# Reshaping a minibinder for an AraC effector-binding domain

Our target was an AraC effector-binding domain-containing protein from Bacteroidota: MYTSIEIKELPQTNWAFITHIGVEGLEKSYGKLLQWAIPKGLVNDNLKLGRIYHDSFKFTEPDKVRMSVCLMLSEPVATQGEIGLVSIPNGKHIVGRYEIAPHDFGKSWQSLFIWMNEKGYKKADQNPFEIMHNDFNEHPEKKCIVDFCIPIL

Our starting design was a 74-residue minibinder: EDFFESYSPEAQEVIEELFDEVEEKSKGSSTAVRIISIFLIKLLLPVLSMFDEETAVRILRRLLRRVRRRRRRR

The binder laid its second helix across the target's Y30, L49, R51, F57 and P102, while its third helix met the target's acidic E24 and E27. Every structure and every effect on binding here came from computation, not experiment.

## Candidate 1

If I had to sum up the predicted effect of F39->E with M50->L in a word, it'd be "worse". Both sat in the binder's second helix. E39 traded greasy contacts with target L34 and L49 for a hydrogen bond to N137, and brought its negative charge near D135, probably a poor bargain. L50 kept target Y53 and F57 but lost G106.

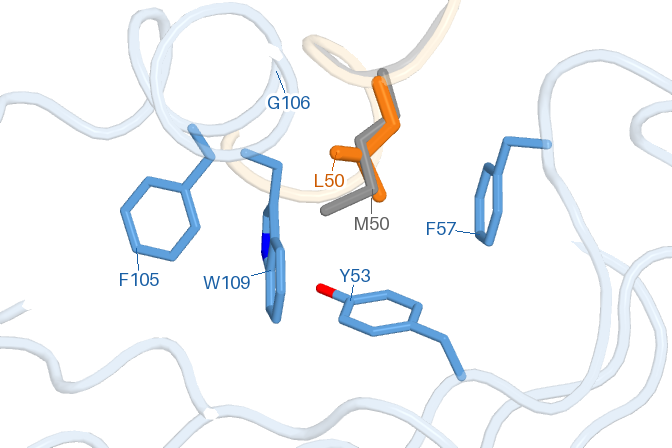
M50->L beside target Y53, F57 and G106, with the old side chain gray, the new one orange and target residues blue. Dashes in these pictures mark polar contacts in a single prediction; the text follows the consensus of the predictions, so the two can differ.

## Candidate 2

Taken as a pair, V47->Y and R66->Y appeared to disfavor modelled binding severely, leaving no reliable placement. The binder's V47 had nestled among target V23, L26, R51, F57 and M67, where a tyrosine may not fit. But its third-helix R66 had formed a salt bridge with target E27, so either change could have mattered.

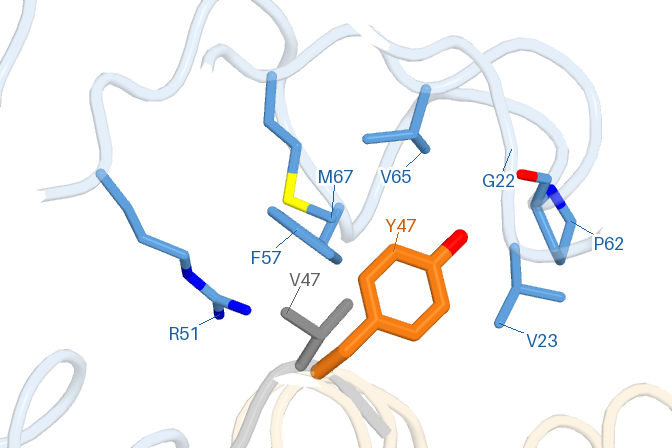
V47->Y among target V23, R51, F57 and M67.

## Candidate 3

When we put E5->S and R62->K into the binder, predicted affinity held. Its loop residue E5 had only grazed target K107, and serine found no lasting partner. On the third helix, lysine preserved the salt bridge to target E24, suggesting that either positive side chain could serve. We kept the starting design.

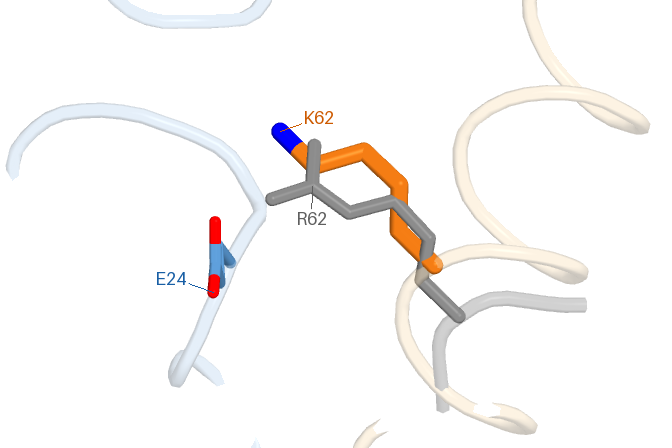
R62->K beside target E24.

## Candidate 4

It would seem that Y7->S with F51->D left predicted affinity far lower, and the binder's position became uncertain. Both substitutions removed aromatic rings from loops: Y7 had rested against target H103, and F51 against V23, F57 and P62. Aspartate plausibly suited that hydrophobic patch badly, since burying a charge is costly.

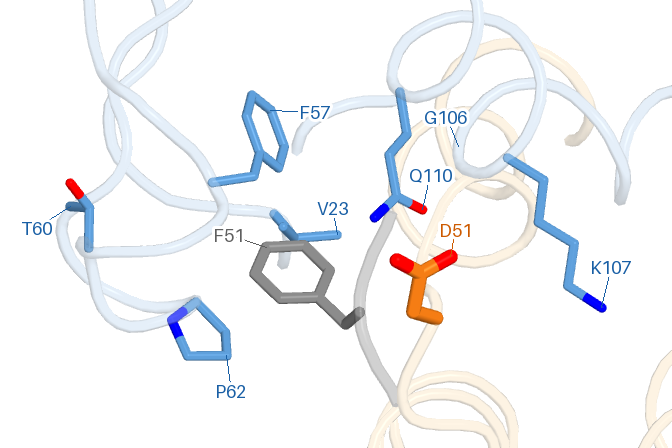
F51->D, laid onto the earlier design's pose, with target V23, F57 and P62.

## Candidate 5

With L44->A and P46->L, computed binding deteriorated sharply against the current lead, and no dependable complex emerged. In the second helix, L44 had touched target L26, and P46 had fitted against P102 and F105. Alanine offers less surface, while leucine adds bulk and could alter the helix's shape; we couldn't separate those effects.

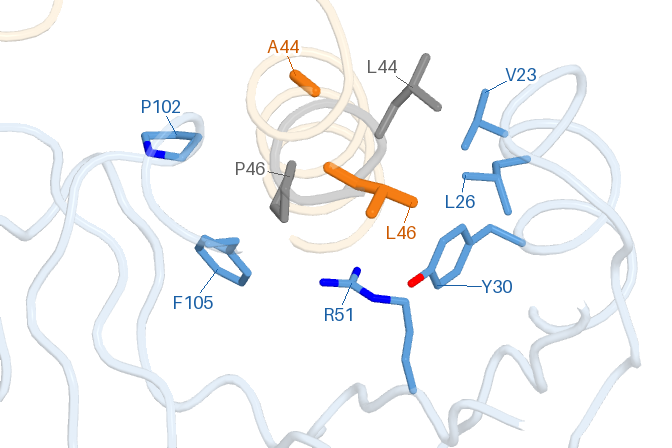
P46->L and L44->A near target L26, P102 and F105.

## Candidate 6

My verdict on I36->L with L45->K would be "much worse" in the prediction, with no trustworthy docking. In the second helix, I36 had merely brushed target I38, while L45 had leaned on P102. A charge beside that nonpolar proline was a plausible problem, though it wasn't tested alone.

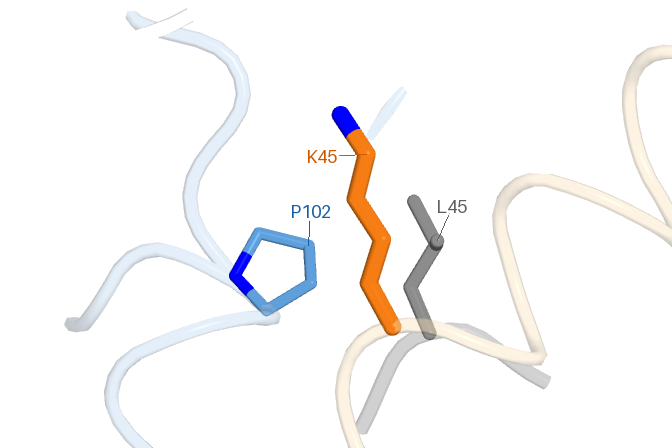
L45->K beside target P102.

## Candidate 7

Taken together, Y7->S and R62->Y appeared to disfavor predicted binding. S7 lost the contact with target H103, and Y62 replaced the salt bridge to target E24 with a hydrogen bond, probably a weaker attraction. This complex still held a defined arrangement, which pointed to F51->D as the likelier disruption in candidate 4.

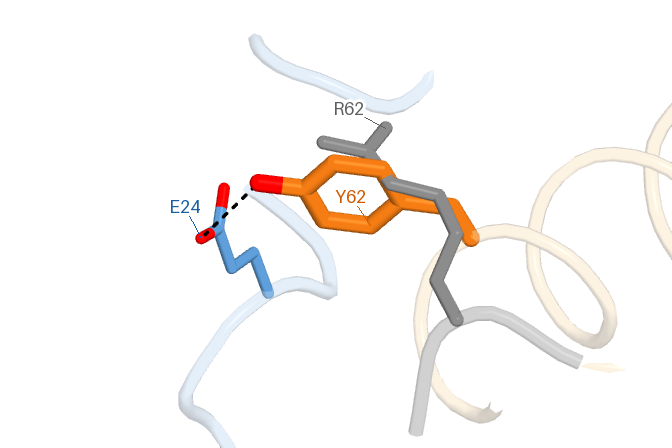
R62->Y beside target E24.

## Candidate 8

When we introduced Y7->L and R62->T, expected affinity fell steeply and the binder could not be placed with confidence. The ring against target H103 was gone, as was the positive charge facing E24. Candidate 7 had lost both too, so the old contacts didn't explain the larger drop.

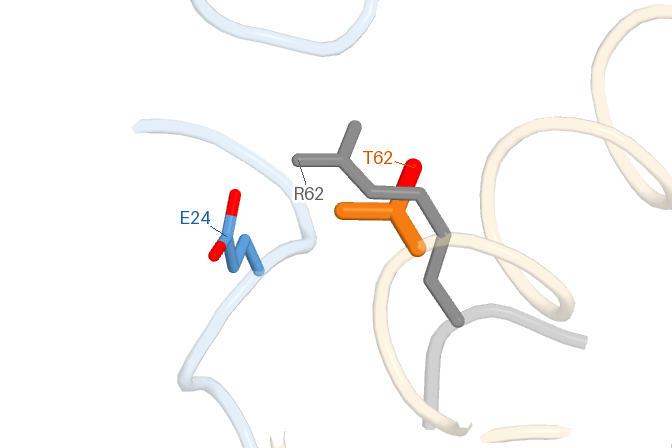
R62->T beside target E24.

## Candidate 9

L43->Y with M50->I seemed to leave modelled affinity far lower, without a credible bound arrangement. The binder's L43 had lain against target Y30 and L49, its backbone hydrogen-bonded to R51, while M50 had reached Y53, F57 and G106. A bulky ring and a stiffer, branched side chain may each have fitted poorly.

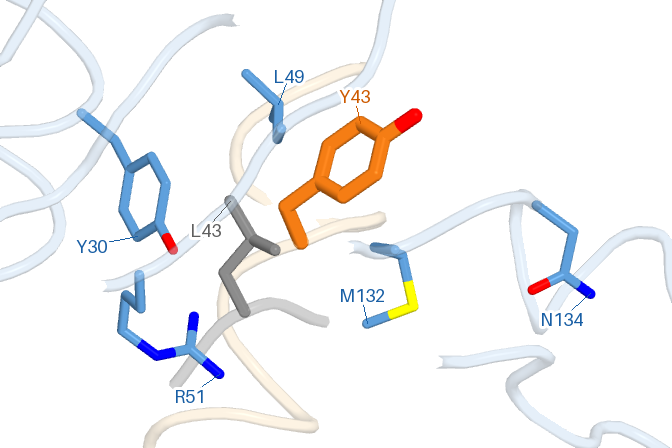
L43->Y near target Y30, L49 and R51.

## Candidate 10

With L48->F and F51->E, predicted binding dropped far below the current lead, and the placement was unreliable. L48, in the second helix, had scarcely reached target V23. As in candidate 4, an acid replaced the ring facing target V23, F57 and P62, strengthening the suspicion that negative charge was unwelcome there.

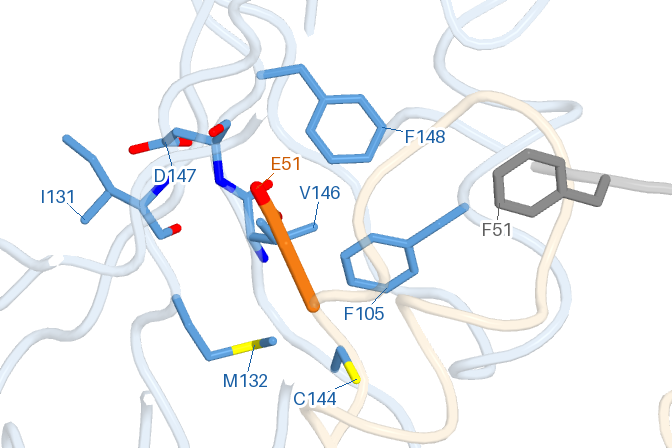
F51->E, laid onto the earlier design's pose, with target F105, M132 and F148.

## Candidate 11

In a word, the forecast for L40->D with K42->N was "worse", and the binding geometry was uncertain. In the second helix, L40 had covered target Y30, and K42 had lain along F136 and N137. Both replacements were short and polar, probably offering those aromatic rings too little nonpolar surface.

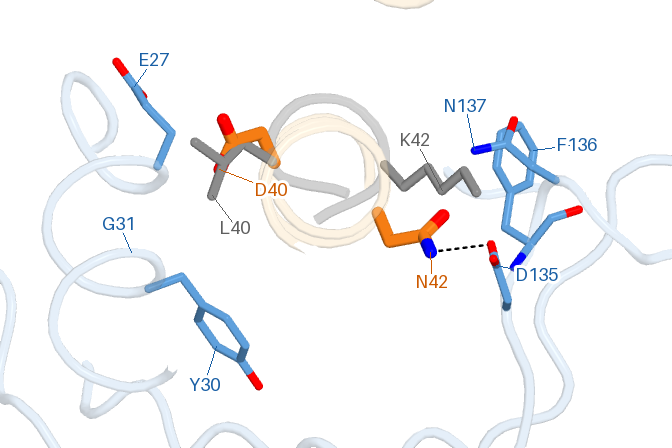
K42->N and L40->D near target Y30, F136 and N137.

## Candidate 12

As a pair, P46->Q and F51->Y appeared to favor binding in the model. Q46 retained proline's contacts with target P102 and F105 and added a hydrogen bond to R51. Y51 kept the ring against target V23, F57 and P62 while hydrogen-bonding to the backbone of T60 and E61. Each plausibly added a polar link without sacrificing packing. The binder's M50 also reached target F105 and W109, although its R66 lost the E27 salt bridge. This became the current lead.

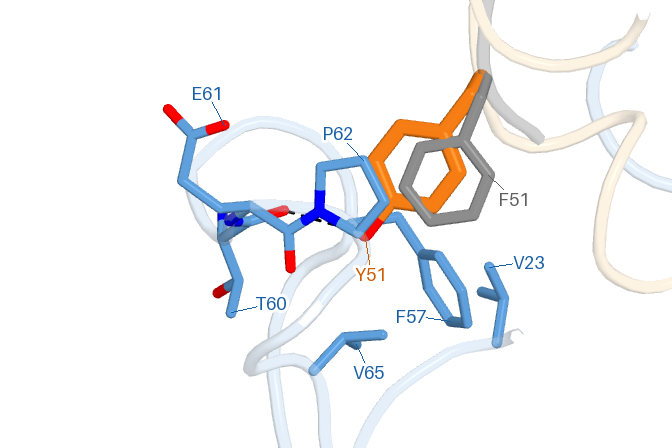
F51->Y among target V23, F57, T60, E61 and P62.

## Candidate 13

When we added F3->W and I35->L, predicted affinity rose. In the binder's opening loop, F3 had had no consistent partner; the larger W3 settled against target A101 and P102, with a backbone hydrogen bond to H103. In the second helix, L35 loosened isoleucine's contact with target F136. Tryptophan therefore looked the likelier contributor, though neither was isolated. We carried both forward.

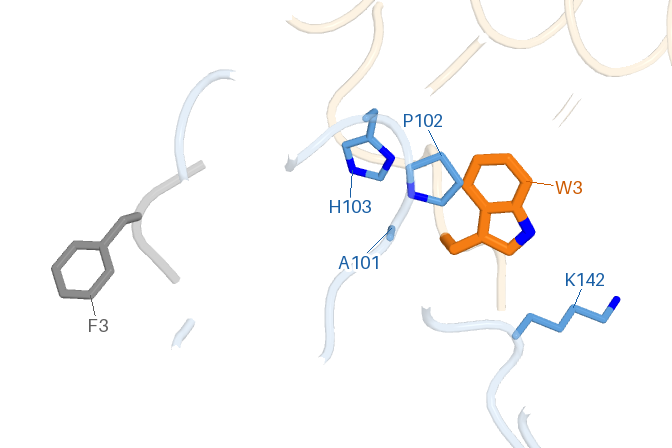
F3->W, with the old binder laid onto the new pose, near target A101, P102 and H103.

## Candidate 14

It would seem that L43->M with V47->I left computed affinity lower. M43 still touched target Y30 and M132, and I47 kept valine's neighbors while adding Y53. Elsewhere, the binder's T55 lost target P62. These contacts didn't clearly explain the decline, though slight crowding was possible.

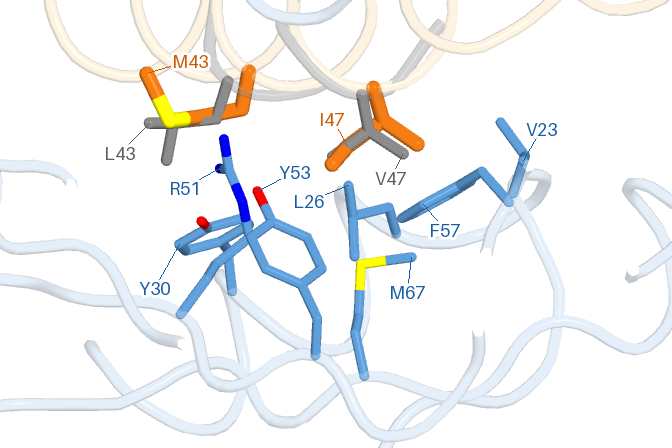
V47->I and L43->M near target V23, Y30, Y53 and F57.

## Candidate 15

With L45->F and Y51->F, predicted binding deteriorated greatly versus the current lead. F45 only skimmed target P102, as leucine had, along with H103. F51 stayed on its hydrophobic patch but lost the hydrogen bond to the target's T60 backbone. That suggested the hydroxyl mattered, but F45 could share the blame, and the binder also lost contacts with target L26, M132 and F136.

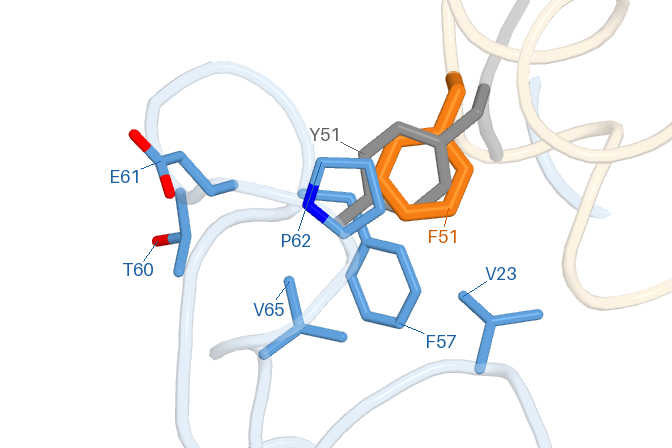
Y51->F among target V23, F57, T60 and P62.

## Candidate 16

My one-word summary of the prediction for S6->G with K42->V would be "better". In the opening loop, G6 gave up serine's hydrogen bond to target H103. V42 kept target P102 and gained F136, while losing lysine's contact with C144 and hydrogen bond to the K142 backbone. The binder's W3 also reached target F136, and its L35 formed a backbone hydrogen bond with N137. Closer nonpolar packing may have outweighed the losses, and we kept both substitutions.

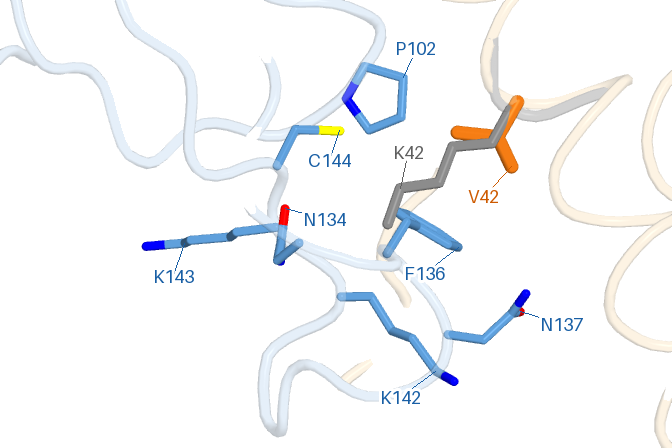
K42->V near target P102, F136, K142 and C144.

## What the target asked for

The best design was candidate 16, carrying F3->W, S6->G, I35->L, K42->V, P46->Q and F51->Y: EDWFEGYSPEAQEVIEELFDEVEEKSKGSSTAVRLISIFLIVLLLQVLSMYDEETAVRILRRLLRRVRRRRRRR

Its predicted binding was far better than the starting design's, with a confidently modelled interface.

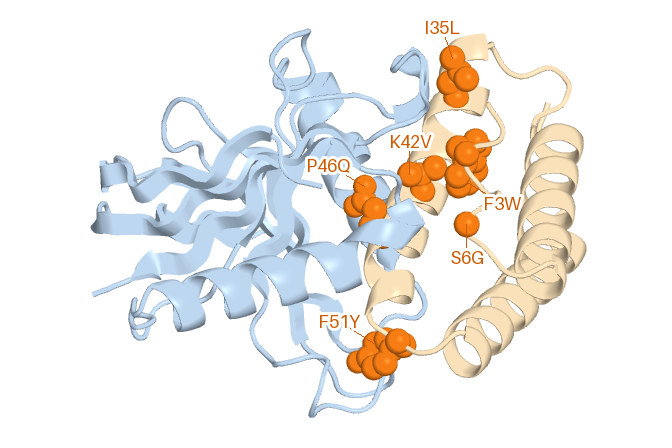
The whole final complex, with the target pale blue, the binder pale orange and side chains that differ from the start as orange spheres.

Because substitutions came in pairs, preferences at single positions remained inferences. The predictions favored a largely hydrophobic second helix: binder F39 against target L49, M132 and F136, L40 and L43 against Y30, compact V47 among V23, L26 and M67, and flexible M50 against Y53, F57 and W109. They also favored nonpolar W3 and V42 around target P102 and F136, and aromatic Y7 against H103.

Polar groups were favored where they had partners: binder Q46 with target R51, Y51 with the T60 backbone, and arginine or lysine at binder position 62 with E24. The predictions argued against acids at binder positions 39, 40 and 51, lysine or phenylalanine at 45, and larger or reshaped side chains at 43, 47 and 50.